How can a small protein grip a surface that offers few side chains to hold? This site on 7,8-dihydroneopterin aldolase, from the Bacteroidota/Chlorobiota group, presented a loop rich in glycine and proline beside a mixture of nonpolar and charged residues. All structures and binding effects described here were computed, and experiments might show otherwise.

Target sequence: MHGTVRLINAVFYGHHGVMEEENHLGGRYEVDVEADLDLADAVASDDLHDTINYEAIYDIVKAQVTEHEYALIERLAGLIVQEVAAAYPALDAVEVTVRKIGPPVGGLADRSEVTLRHEP

Starting minibinder, 68 residues: GKLTNYELATIVQELKHIVADPDFDPEKRLKEFLEYYNKDYPAANEYFKPDMTLDEVRETIKKIIAAQ

Predicted complex (target, then binder):
């Protein structure tokens, strides 16, 4: 019984970007994490140890967004993918979306975003 | 000197999202942003003064966008 577990719109303040004001002033980042896995054991056992702990995923995302400064949100997203895949090696796939709210472009845009998917 | 259209549009874009976001201490965030702009882009003072409140910035952004 394969399924998907999601942590949707984890919100943090970060200092990522290539521009000096982005690194100095920071901004709002929003992250989705999707994990595809076999959930048959979790459905049968009702045991947290048989599924993805979304609190652990939240902590991974929080650390990457708030404790580091990357030039590219692609790198931020990629490092989250790698850390989740390492923490849960039995996953079928992991997909991470990082949204940078109000990017410093010469016009109105709500957000820029990247989605990276890894299928071990 | 004077702000280019690109520079003004970028400042408006960033401030619009600061004043719309109730999280992350928006009054402190706004103050830091206005101080940064007045240091590096002193022409920004034509539109955004260092001591403006969230409401004053919201109103100024509305006027600038409406004039487009």

The binder's helix 1 lay along the target loop from G102 to D110. The binder loop that followed covered the target strands around Y13 and R28, and helix 2 met the target helix around E21 and L25.

## Candidate 1: K16R

The starting design was the initial running best. K16R replaced a helix 1 lysine that only grazed target L108. The variant was predicted to bind far less tightly and was dropped. No reliable pose emerged, which such a marginal contact did not explain.

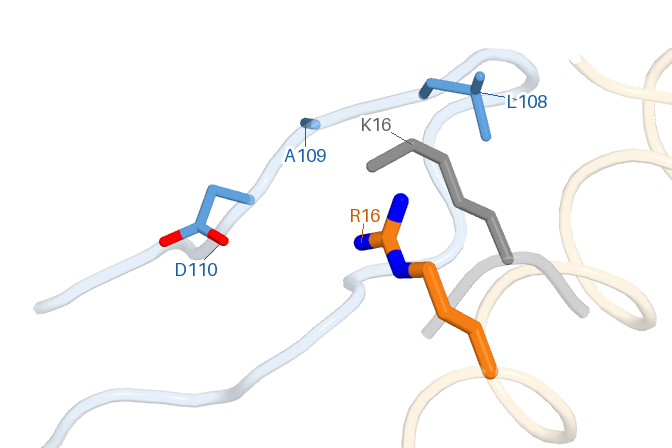
K16R is shown near target L108, A109 and D110, with the old side chain gray, the new one orange and target residues blue. Each close-up shows one of several predicted models, with close polar atoms joined by dashes; the text follows the consensus of the predictions, so the two can differ.

## Candidate 2: E14V

Binder E14, in helix 1, rested against target P104, close to the negative charge of target E21. The computed binding verdict on E14V was a large improvement, making it the running best. Valine kept the proline contact, and binder Y37 gained a hydrogen bond to E21, although binder H17 left target D110. Relief of charge repulsion probably drove the gain.

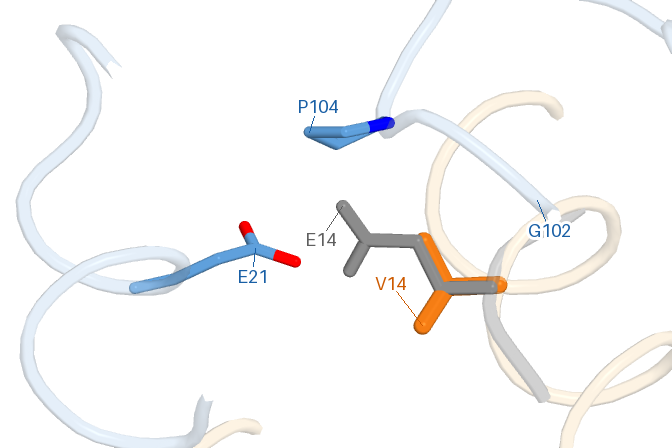
E14V is shown with target E21, G102 and P104.

## Candidate 3: A9L

A9L enlarged a helix 1 residue that lay against target G106. With it in place, predicted binding stayed about level, and alanine was retained. Leucine still reached only G106, so its extra bulk apparently bought little.

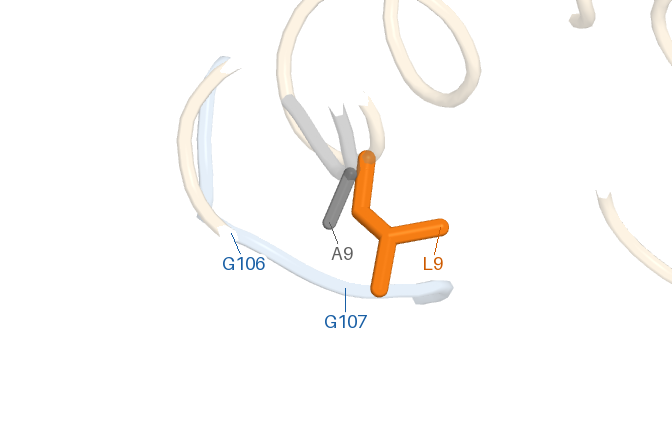
A9L is shown beside target G106 and G107.

## Candidate 4: F24D

F24D put a charge in the binder loop, where phenylalanine had covered target V11, F12, Y13 and R28. Computationally, this variant bound much less favorably than the running best and was set aside. It could not be placed with confidence, plausibly because a small carboxylate was a poor substitute for a broad nonpolar ring.

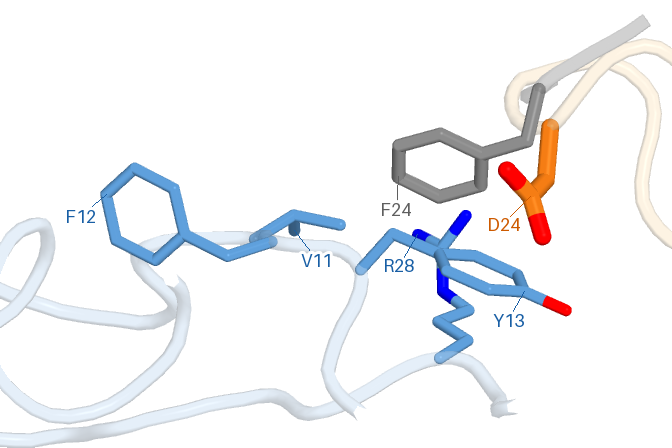
F24D is overlaid on the earlier pose, with target V11, F12, Y13 and R28.

## Candidate 5: Y6R/Q13N

Y6R/Q13N changed helix 1, where Y6 touched target G106. Binder Q13 hydrogen-bonded to the backbone of target P103 and A109 while contacting G102, G107, L108 and A109. The predicted effect was much weaker binding, so neither mutation was kept. There was no dependable pose. The shorter asparagine may have failed to bridge the backbone groups, but its effect could not be separated from that of Y6R.

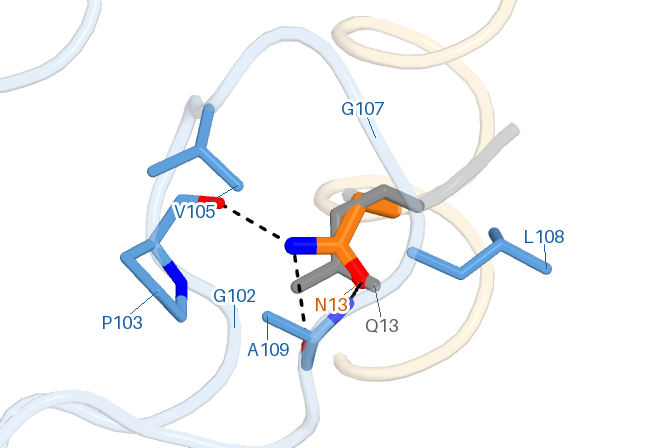
Q13N is shown among target G102, P103, V105 and G107 to A109.

## Candidate 6: F33I

F33I replaced a helix 2 ring that leaned on target L25. The modelled complex was far less tight, and the running best stood. The pose shifted, isoleucine met target Y13 instead, and hydrogen bonds from binder R29 to target Y13 and from binder Y36 to the target E21 backbone disappeared. Isoleucine branches next to the backbone, a shape that may have fitted badly here.

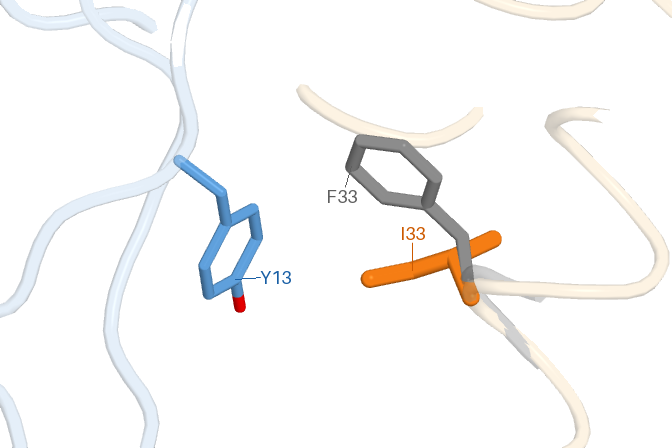
F33I is shown with target Y13, the old binder overlaid on the new pose.

## Candidate 7: F24I

F24I swapped the binder loop's ring over target V11, F12, Y13 and R28 for an aliphatic side chain. The predicted verdict was much worse binding, and phenylalanine stayed. No convincing pose was found, suggesting that this patch called for a flat shape as well as nonpolar character.

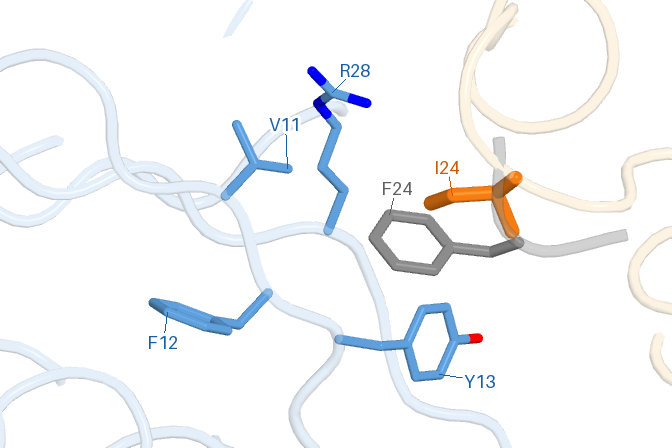
F24I is overlaid on the earlier pose, with target V11, F12, Y13 and R28.

## Candidate 8: T10L/Q13M

In helix 1, T10 touched target P104 and V105 and hydrogen-bonded to the backbone of V105 and G106, as binder Q13 did to P103 and A109. With T10L/Q13M in place, predicted binding fell sharply, and the pair was discarded. The pose became uncertain. Neither new side chain could supply those bonds, a likely cost, though their separate shares were unknown.

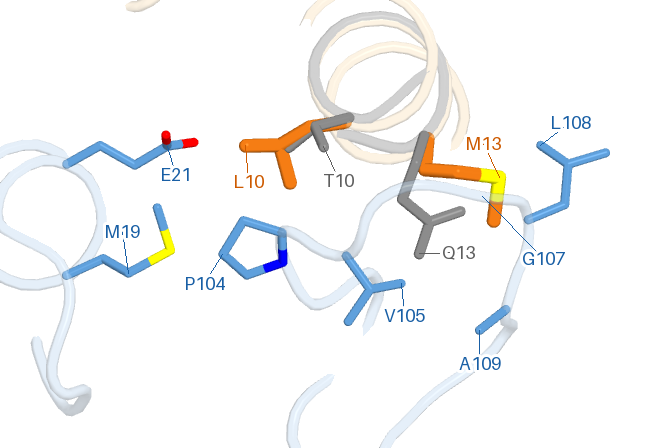
T10L/Q13M is overlaid on the earlier pose, near target E21, P104, V105 and A109.

## Candidate 9: Q13E/D23W

Q13E/D23W altered both the backbone-binding glutamine and a binder loop aspartate that formed a salt bridge with target R28. Computationally, the variant compared very unfavorably with the running best and was dropped. It had no trustworthy pose. Glutamate lacks the amide's hydrogen-bond donor and tryptophan cannot form a salt bridge, so either could have been responsible.

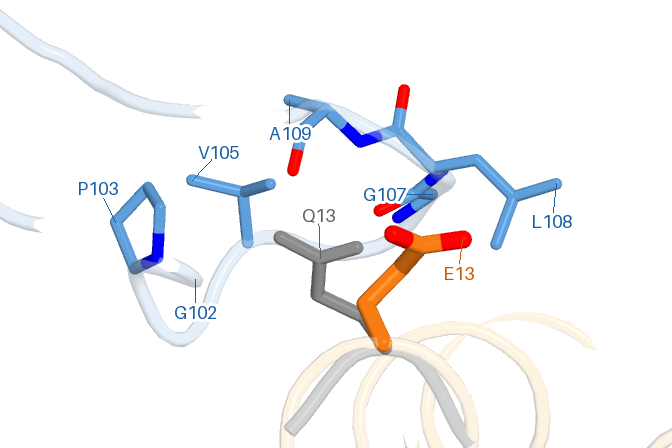
Q13E is overlaid on the earlier pose, near target G102, P103, V105 and G107 to A109.

## Candidate 10: T10E

T10E replaced the helix 1 threonine whose hydrogen bonds held the target backbone at V105 and G106. The expected effect was far weaker binding, so threonine remained. Glutamate still touched target P104 and V105, but lost those bonds and approached target E21, probably adding repulsion.

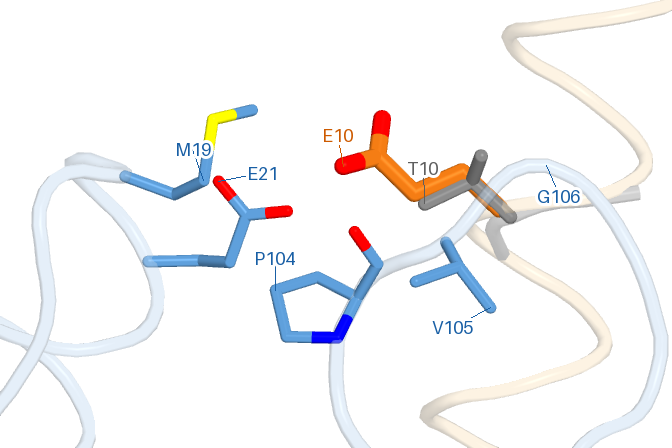
T10E is shown with target M19, E21 and P104 to G106.

## Candidate 11: Q13S

Q13S shortened the helix 1 side chain that bridged target P103 and A109. The complex was predicted to be much looser than the running best, which stood. Serine bonded to the backbone of target G107 and touched L108, but the bridge was gone. Reach therefore seemed to matter as well as polarity.

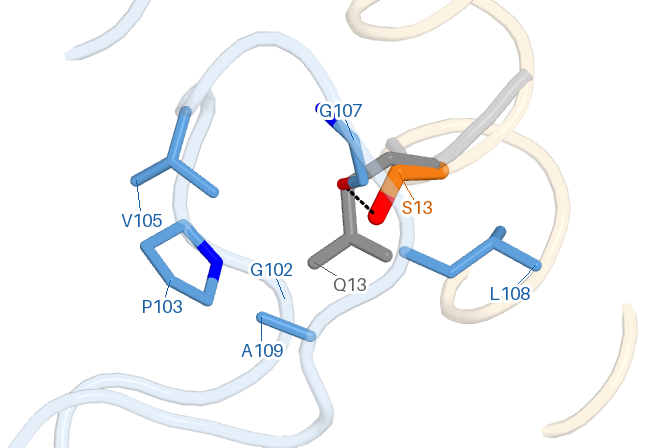
Q13S is shown among target G102, P103, V105 and G107 to A109.

## Candidate 12: A9M/F33A

A9M/F33A lengthened the helix 1 residue on target G106 and trimmed the helix 2 residue on target L25. The computed verdict was improved binding, and both mutations joined E14V in the running best. Methionine reached target L108 as well as G106, unlike the earlier leucine. Alanine still touched L25, now joined by binder Y37, while binder Q13 lost contact with target G107 and L108. Neither mutation could be credited alone, but a ring at position 33 appeared dispensable in this combination.

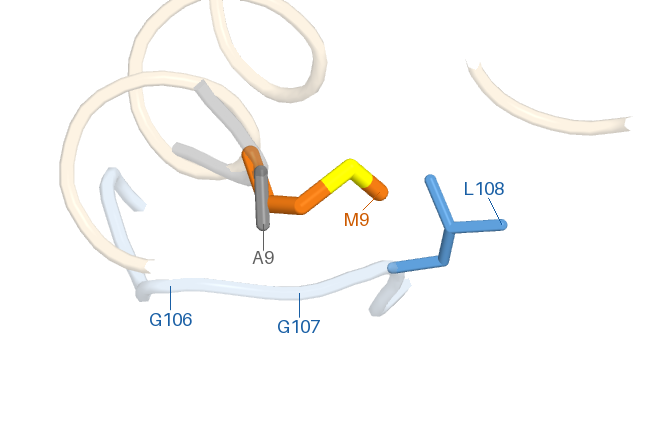
A9M is shown beside target G106, G107 and L108.

## Candidate 13: Q13K/F24I

Binder Q13 still held the backbone of target P103 and A109, and binder F24 still covered the strand patch around target Y13. With Q13K/F24I in place, modelled binding fell steeply, and neither was adopted. No pose was well supported. F24I alone had been damaging earlier, so lysine's contribution was unclear.

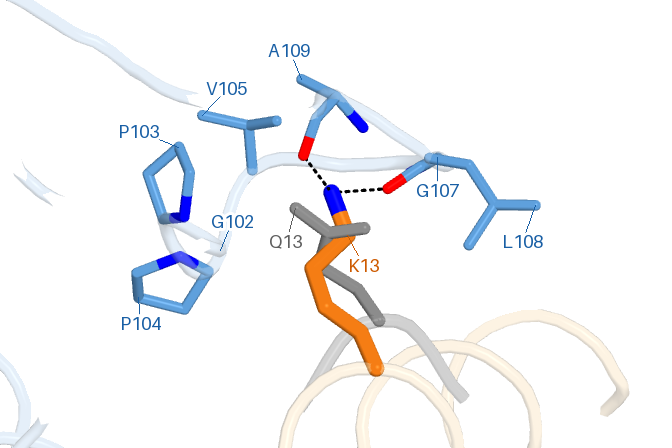
Q13K is shown with target G102 to V105 and G107 to A109.

## Candidate 14: F24A

F24A removed the binder loop's ring from target V11, F12, Y13 and R28. Computationally, it bound less favorably than the running best and was not kept. Alanine touched only Y13. Binder D21 gained a hydrogen bond to that tyrosine, and binder R29 one to the target G26 backbone, apparently too little to replace the lost coverage.

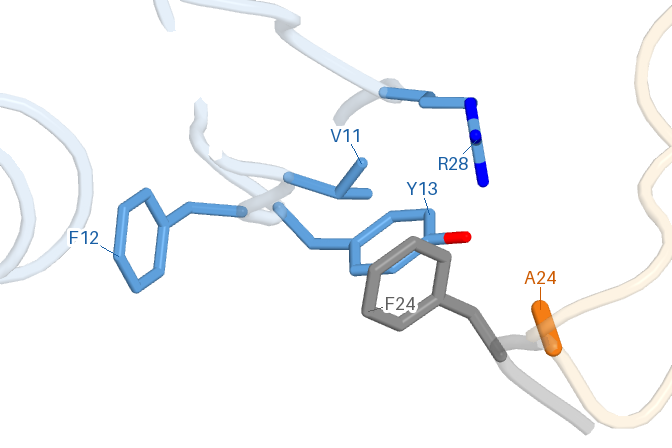
F24A is shown with target V11, F12, Y13 and R28.

## Candidate 15: F24D

F24D replaced the same strand-covering ring, this time in the binder carrying A9M/F33A. The predicted effect was far weaker binding, leaving the running best unchanged. Like alanine, aspartate contacted only target Y13. Its larger penalty may have reflected the cost of shielding a charge from water.

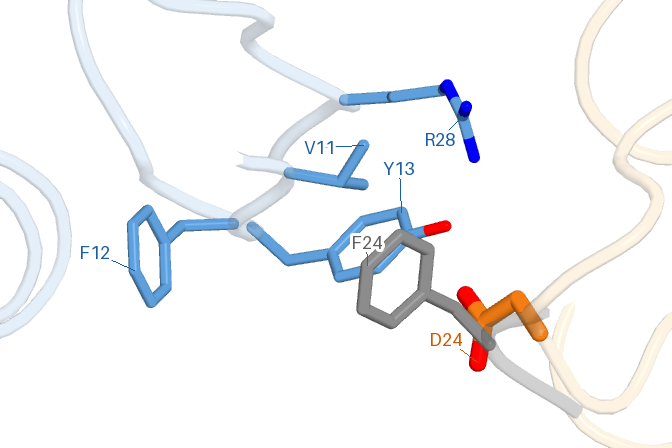
F24D is shown with target V11, F12, Y13 and R28.

## Candidate 16: D40K

D40K reversed the charge of a helix 2 residue that had no persistent contact with the target. The variant was predicted to bind more tightly and became the running best. Lysine formed a salt bridge with target E21, and binder Y36 gained a hydrogen bond to target E20. Binder Q13 regained target L108, while binder Y37 left target L25. A long, positive side chain probably suited this acidic edge.

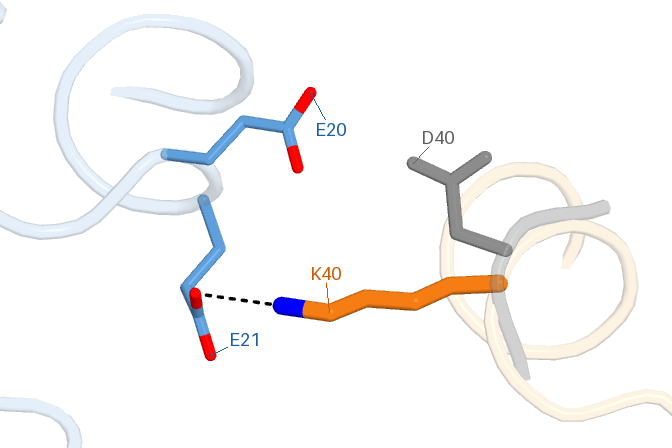
D40K is shown with target E20 and E21.

## Candidate 17: I65M

I65M changed a helix 4 residue that sat against target L108. The computed verdict was roughly steady binding, so isoleucine stayed. Methionine only brushed L108, suggesting that close packing here contributed little.

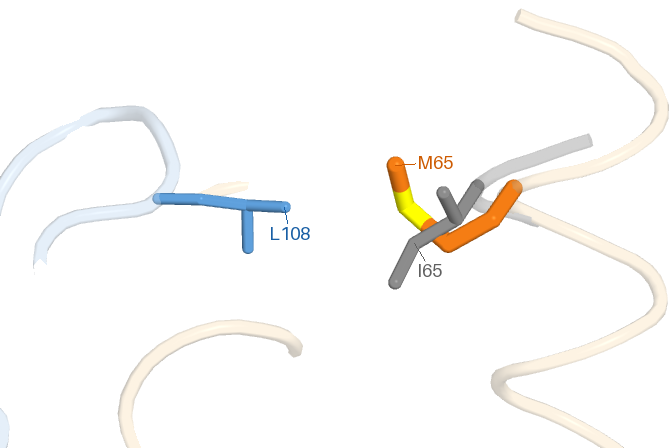
I65M is shown beside target L108.

## What the predictions favored

The best design overall carried A9M/E14V/F33A/D40K. It was predicted to bind far better than the start, with a confidently modelled interface.

Final sequence: GKLTNYELMTIVQVLKHIVADPDFDPEKRLKEALEYYNKKYPAANEYFKPDMTLDEVRETIKKIIAAQ

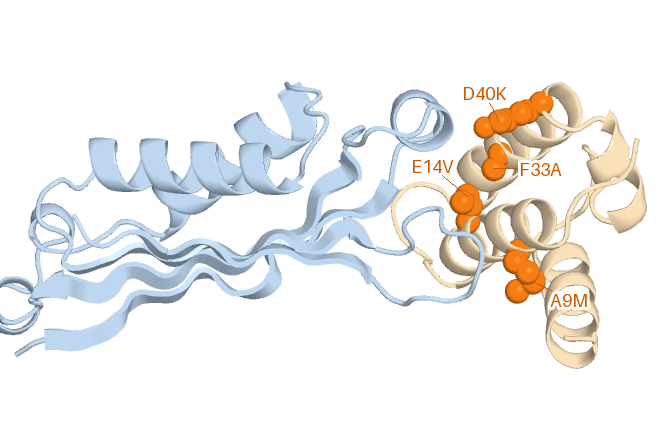
The final complex is shown with the target pale blue, the binder pale orange and side chains that differ from the start as orange spheres.

Along the target's glycine-rich loop, the predictions favored polar side chains sized to reach its backbone: threonine at binder position 10 and glutamine at 13, flanked by nonpolar valine at 14. Over the strands they favored phenylalanine at 24, with binder D21 and D23 pairing with target R28 and binder R29 bonding to target Y13. Methionine at 9 and alanine at 33 were favored as a pair. Near target E20 and E21, the preferred partners were hydrogen-bond donors and a positive charge, supplied by binder Y36, Y37 and K40.

The predictions argued against acidic residues near target E21, isoleucine at binder position 33, small, branched or acidic replacements for the ring at 24, and mutations that gave up the backbone hydrogen bonds made by positions 10 and 13.